An aspartate on one of the target's helices lies where the N-terminus, CDR1 and CDR3 of a nanobody converge. The target is a Fis family transcriptional regulator from Caballeronia terrestris, possibly just one domain of it. All structures here are predictions, and effects on binding are judged from the modelled interfaces rather than measured.

Target sequence: MKKVSHPLKVGMQGAAVVRLHDALQLCLDLGVLLAESPRGRAQFALALAHDRARALYGDATATLVDRFQGERRLLINGEVDAAVADALNELMRGWDSATLH

Starting nanobody: QVQLVESGGGLVQAGGSLRLSCAASGRTLFTYAMGWFRQAPGKEREFVAAIIIDDGSTYYADSVKGRFTISRDNAKNTVYLQMNSLKPEDTAVYYCAALTYETDDVGLEKNYVYWGQGTQVTVSS

Residues are numbered sequentially along each chain, not by an antibody scheme. Mutations are always in the nanobody, and each variant is compared with the parent, the best design so far.

Problem: In CDR3, E102 forms a salt bridge with target R39 and a backbone hydrogen bond to S37, while Y114 lies against target D66 and hydrogen bonds to it. What does E102H/Y114E do?

Solution: The pair is computed to be unfavorable, and no reliable pose emerges. Placing an acid beside D66 may be costly, but the mutations are not tested apart.

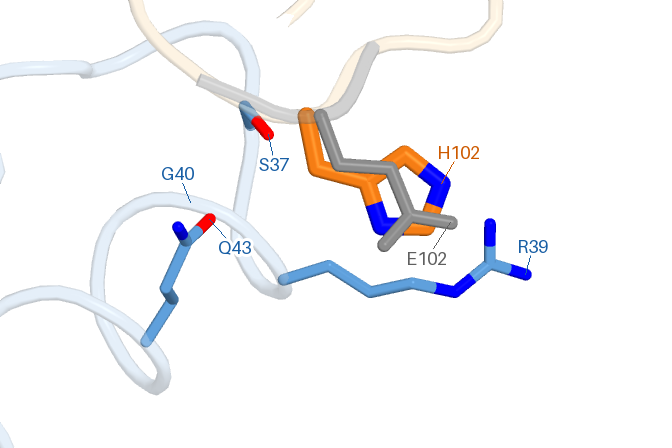
E102H laid onto the parent's pose near target S37, R39 and Q43, with the old side chain gray, the new one orange and target residues blue. Throughout, dashed lines are the polar contacts of just the one model drawn; a bond that most other predictions lack is treated as absent in the text.

Problem: Y101 in CDR3 rests against target L34, E36, S37 and R67, hydrogen bonding to E36 and R67. V113 also touches R67. How does Y101E/V113Y fare?

Solution: It is predicted to be damaging, and the binder's placement becomes uncertain. Glutamate probably cannot replace the ring's broad contact and may repel E36, though the bulkier residue at 113 could contribute.

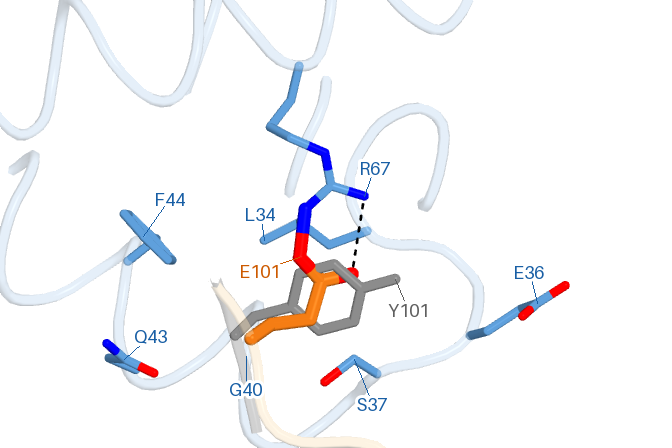
Y101E among target L34, E36, S37, F44 and R67.

Problem: K110 in CDR3 only grazes target R67, which V113 leans on. What follows from K110W/V113L?

Solution: This variant is computed to be favorable and becomes the parent. L113 reaches target D66 and I76 as well as R67, while W110 still just brushes R67 and Y101 loses its packing against E36. Leucine's longer nonpolar reach is a plausible cause, but it is not isolated.

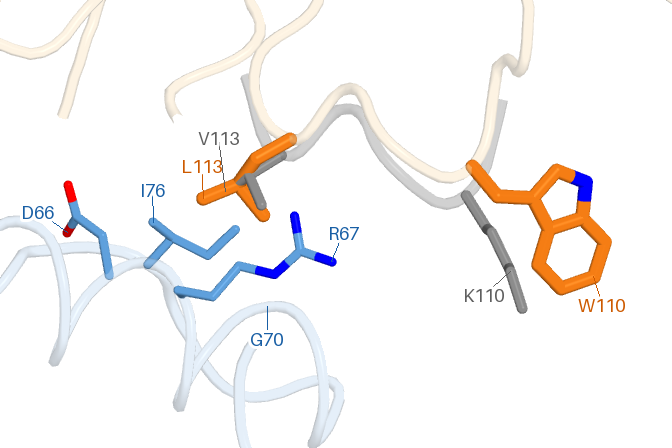
V113L and K110W with target D66, R67, G70 and I76.

Problem: Y114 both covers and hydrogen bonds to target D66. What happens with Y114K?

Solution: The mutation is predicted to be severely damaging, with no dependable pose. Lysine could pair with an aspartate in principle, so the result suggests that charge cannot stand in for tyrosine's ring and hydroxyl.

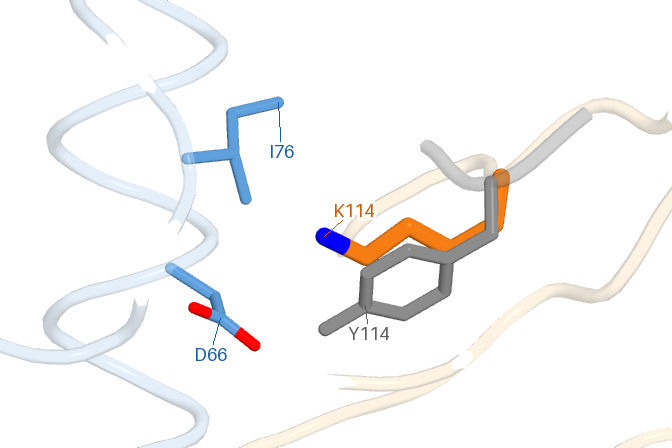
Y114K laid onto the parent's pose beside target D66 and I76.

Problem: R27 in CDR1 runs along target D59 and A62 and forms a salt bridge with D66. What is the effect of R27L?

Solution: Leucine is computed to be unfavorable, leaving the complex poorly defined. It cannot form the salt bridge, and this acidic stretch of helix likely prefers a positive partner.

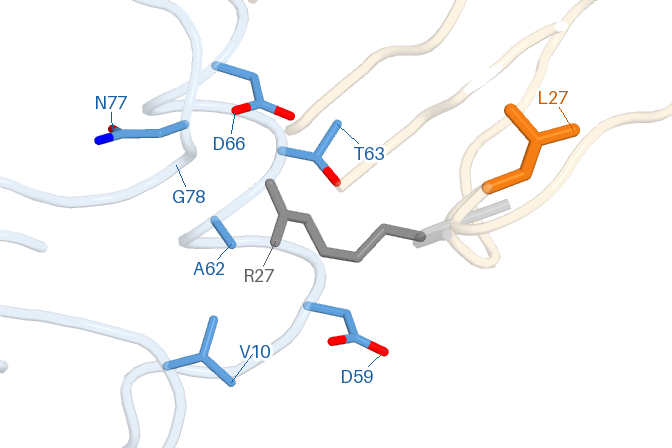
R27L laid onto the parent's pose near target D59, A62 and D66.

Problem: T100 in CDR3 lightly touches target F44 and T63, and L113 sits against D66, R67 and I76. How does T100S/L113D compare?

Solution: Together they are predicted to be highly damaging, and the model settles on no convincing pose. Aspartate would put a charge near D66 and remove nonpolar contact with I76, a likely cost, although T100S may share the blame.

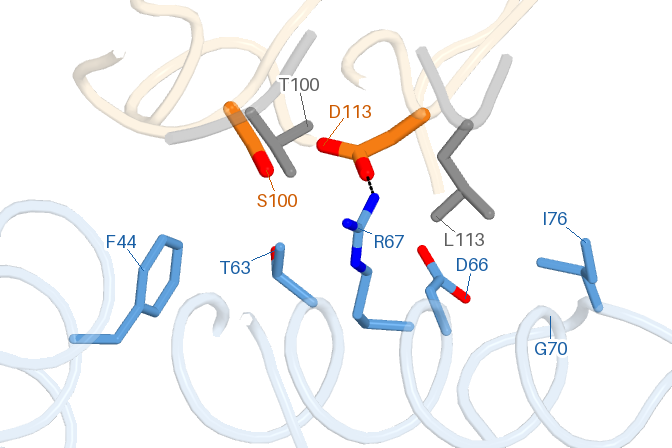
L113D and T100S with target F44, T63, D66, R67 and I76.

Problem: R27 pairs with target D66, and F30 in CDR1 nestles against target F44, A47, D59, A60 and T63. What comes of R27Y/F30R?

Solution: The computed effect is strongly unfavorable, with no trustworthy pose. Tyrosine cannot supply the salt bridge, and arginine brings charge to a largely nonpolar patch. Either could be responsible.

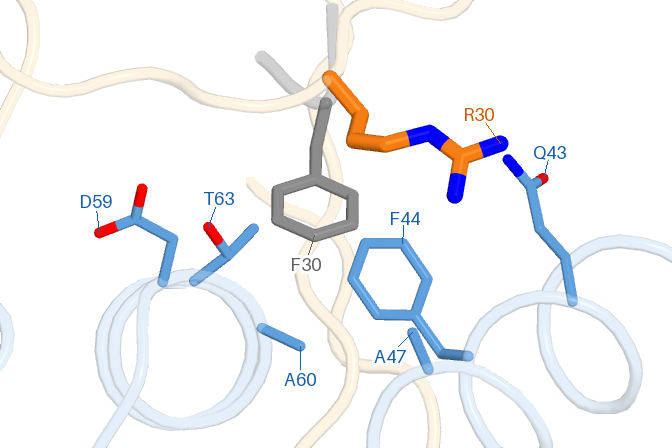
F30R laid onto the parent's pose near target F44, A47, D59 and A60.

Problem: R27 stretches past target D59 and A62 to D66. What does R27H do?

Solution: Histidine is predicted to be damaging, and the docking is again uncertain. It is shorter than arginine and mostly neutral, so polarity without reach and charge seems insufficient.

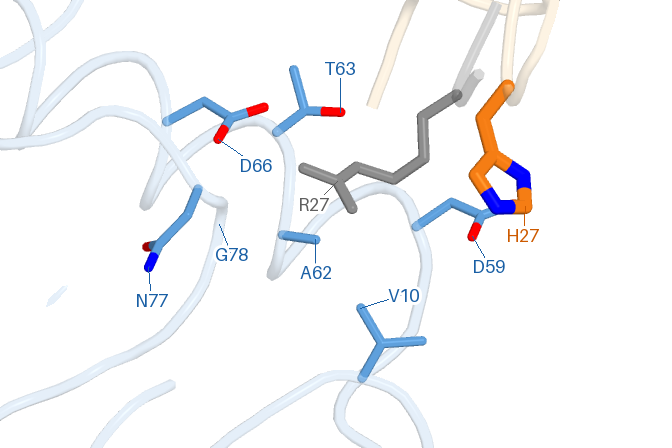
R27H near target D59, A62 and D66.

Problem: Y114 is a hydrogen-bond partner of target D66. How does Y114D fare?

Solution: It is computed to be very unfavorable and yields no credible pose. Repulsion between aspartates may contribute, but since lysine also fares badly, losing the tyrosine is the simpler explanation.

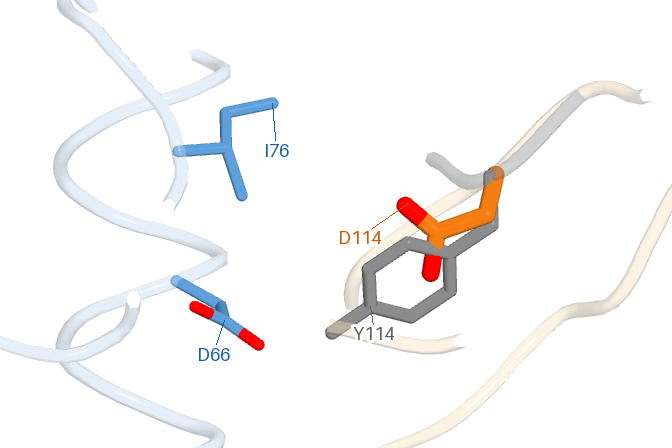
Y114D laid onto the parent's pose beside target D66 and I76.

Problem: T100 skims target F44 and T63, while E102 pairs with R39 and bonds through its backbone to S37. What follows from T100A/E102D?

Solution: The pair is predicted to be tolerated, with no clear change, so the parent stays. A100 remains at the fringe. D102 keeps the glutamate's contacts and adds backbone hydrogen bonds to target G40 and Q43, while the binder's Q1 trades a hydrogen bond to D66 for one to N77. The added bonds bring no evident gain.

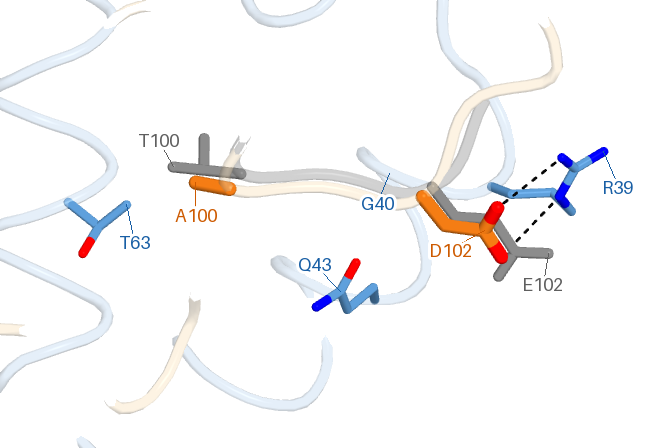
E102D and T100A with target R39, G40, Q43 and T63.

Problem: F30 covers the patch around target F44 and A47, and E102 pairs with R39. What is the effect of F30L/E102R?

Solution: This combination is computed to be unfavorable, and its pose is unresolved. Leucine may cover the patch less fully, and arginine would face the like charge of R39. Their effects cannot be separated.

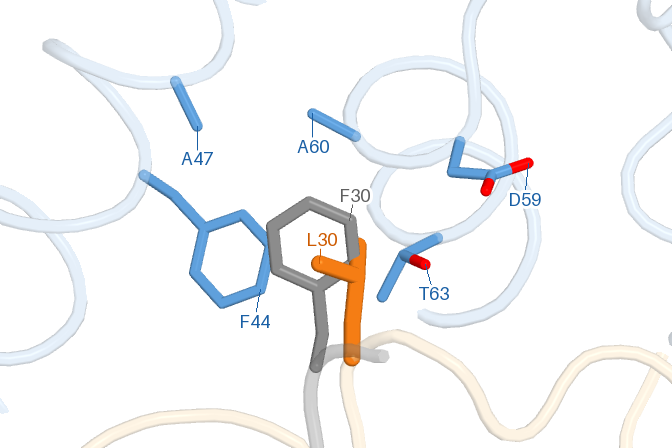
F30L near target F44, A47, D59, A60 and T63.

Problem: The side chain of Y114 lies against target D66. What happens with Y114G?

Solution: The prediction is that glycine is severely damaging, with no well-defined complex. Since it adds no charge, this supports a need for the tyrosine itself, though a looser backbone may also matter.

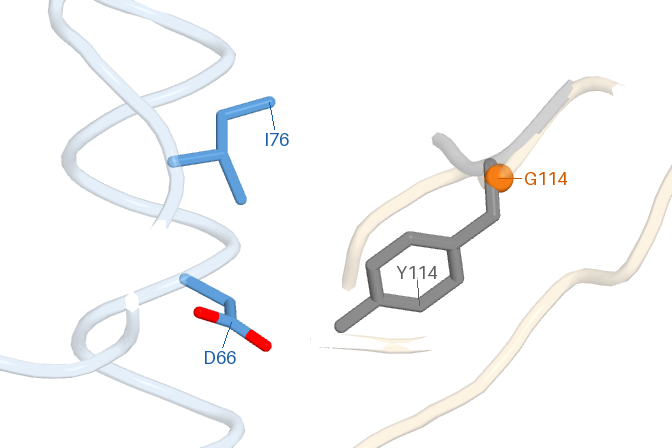
Y114G laid onto the parent's pose beside target D66 and I76.

Problem: L29 in CDR1 has no consistent contact with the target, and E102 bonds to target S37 and R39. How does L29S/E102L compare?

Solution: It is predicted to be highly advantageous and becomes the parent. L102 gives up the salt bridge but lies against R39 and Q43, with backbone hydrogen bonds to S37, G40 and Q43. S29 just grazes D59, the binder's Q1 gains a hydrogen bond to the backbone of I76, and F30 loses touch with T63.

D102 makes those backbone bonds too, so leucine's fit against the nonpolar stems of R39 and Q43 may be the difference. An effect of S29 on the shape of CDR1 remains possible.

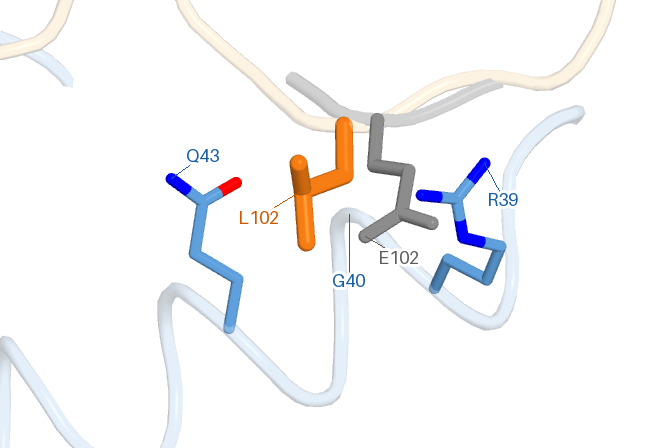
E102L with target R39, G40 and Q43.

Problem: R27 bridges to target D66, and L102 rests on R39 and Q43. What comes of R27L/L102Y?

Solution: The variant is computed to be strongly unfavorable and cannot be placed reliably. R27L is already costly alone in an earlier parent, so this says little about tyrosine at 102.

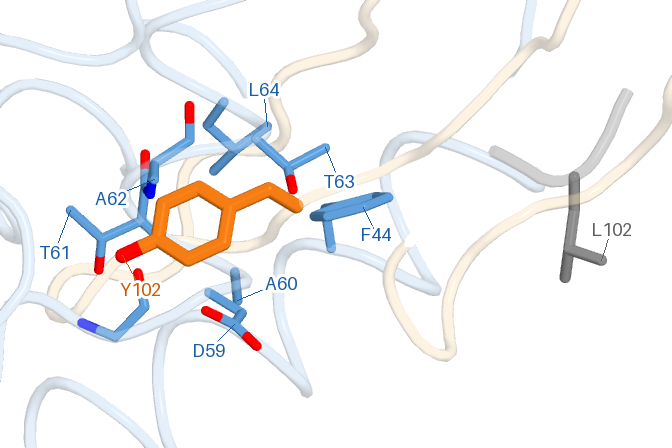
L102Y laid onto the parent's pose, with target F44, D59, A60 and T63 among the residues drawn.

Problem: F30 contacts target F44, A47, D59 and A60, and L113 contacts D66, R67 and I76. What does F30W/L113R do?

Solution: These mutations are predicted to be very damaging, leaving the binding mode in doubt. Tryptophan may be too large for its patch, or arginine may sit poorly beside R67 and I76.

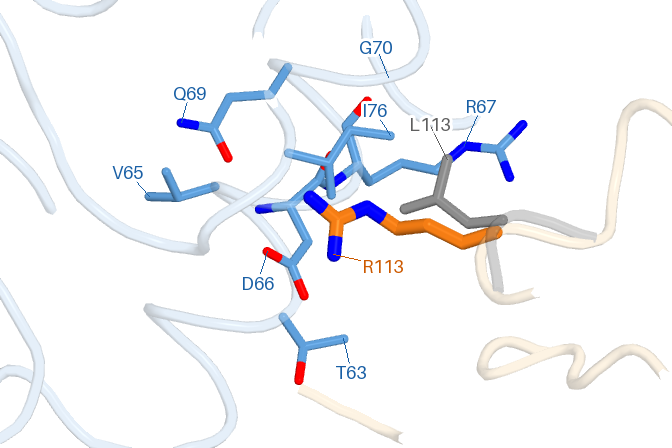
L113R laid onto the parent's pose near target D66, R67 and I76.

Problem: L102 lies against target R39 and Q43, and N111 in CDR3 makes a backbone hydrogen bond to R67. How does L102D/N111D fare?

Solution: The result is computed to be strongly unfavorable. D102 forms a salt bridge with R39 but loses the packing on Q43 and the backbone bonds to S37 and G40. D111 keeps its backbone bond and T100 gains contact with T63, yet Y101 loses its hydrogen bond to E36 and its packing on R67. The salt bridge apparently cannot offset these losses, and an acid at 111 may also disturb the loop near E36.

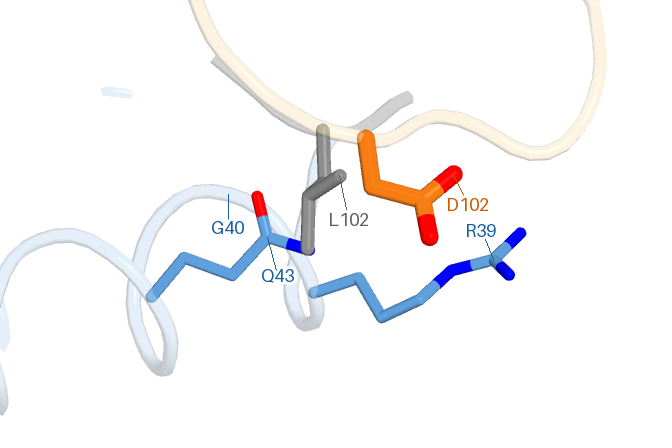
L102D with target R39, G40 and Q43.

Problem: In the current parent, W110 makes a backbone hydrogen bond to target R67. What follows from W110R?

Solution: Arginine is predicted to be advantageous and is carried forward. R110 only brushes R67, so its own contacts do not explain the gain. However, Y101 regains its packing against target E36, and T103 and N111 gain hydrogen bonds to it, suggesting that CDR3 settles better around this glutamate.

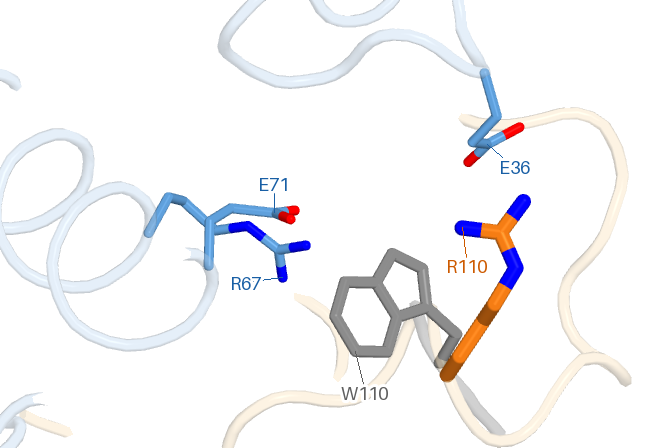
W110R near target E36, R67 and E71.

Problem: In CDR3, T103 hydrogen bonds to target E36, and D104 forms a salt bridge with R39. What is the effect of T103I/D104P?

Solution: The pair is computed to be highly unfavorable. I103 touches E36 and S37 without the hydrogen bond, P104 makes no lasting contact, and N111 loses its bond to E36. The lost polar contacts probably matter, and proline may also constrain the loop.

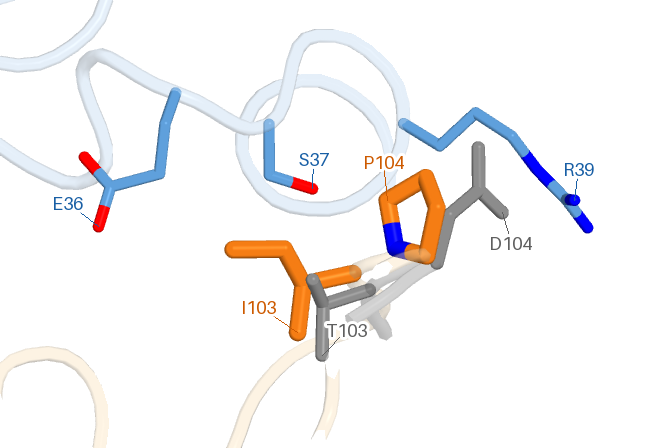
T103I and D104P with target E36, S37 and R39.

The best design overall carries L29S/E102L/K110R/V113L relative to the start. Its modelled interface is confident, and it is predicted to be highly advantageous compared with the starting nanobody.

Final nanobody: QVQLVESGGGLVQAGGSLRLSCAASGRTSFTYAMGWFRQAPGKEREFVAAIIIDDGSTYYADSVKGRFTISRDNAKNTVYLQMNSLKPEDTAVYYCAALTYLTDDVGLERNYLYWGQGTQVTVSS

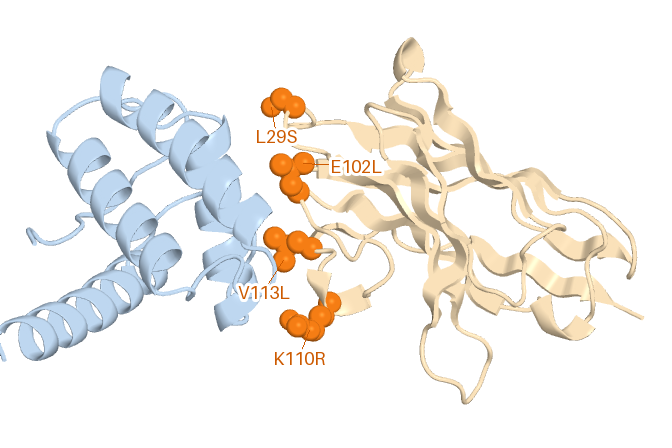
The final complex, with the target pale blue, the binder pale orange and side chains that differ from the start as orange spheres.

Against this target, the predictions favor meeting D66 with a long, positive arginine at binder position 27 and a tyrosine at 114, the requirements best supported by single mutations. They also favor arginine over tryptophan at 110. Evidence from paired mutations points to phenylalanine at 30 on the patch around target F44, tyrosine at 101 between target L34 and R67, leucine at 102 against R39 and Q43, and leucine at 113 reaching I76. Serine at 29 accompanies the large gain, though its role is unknown. Target E36 appears to want hydrogen-bond donors at 101, 103 and 111, and R39 an acid at 104.

The predictions disfavor replacing R27 or Y114, putting charge at 30, 101 or 113, and stripping the polar groups from 103 and 104. A salt bridge is not always the best use of a position: at 102, the favored design has a nonpolar side chain beside the target's arginine.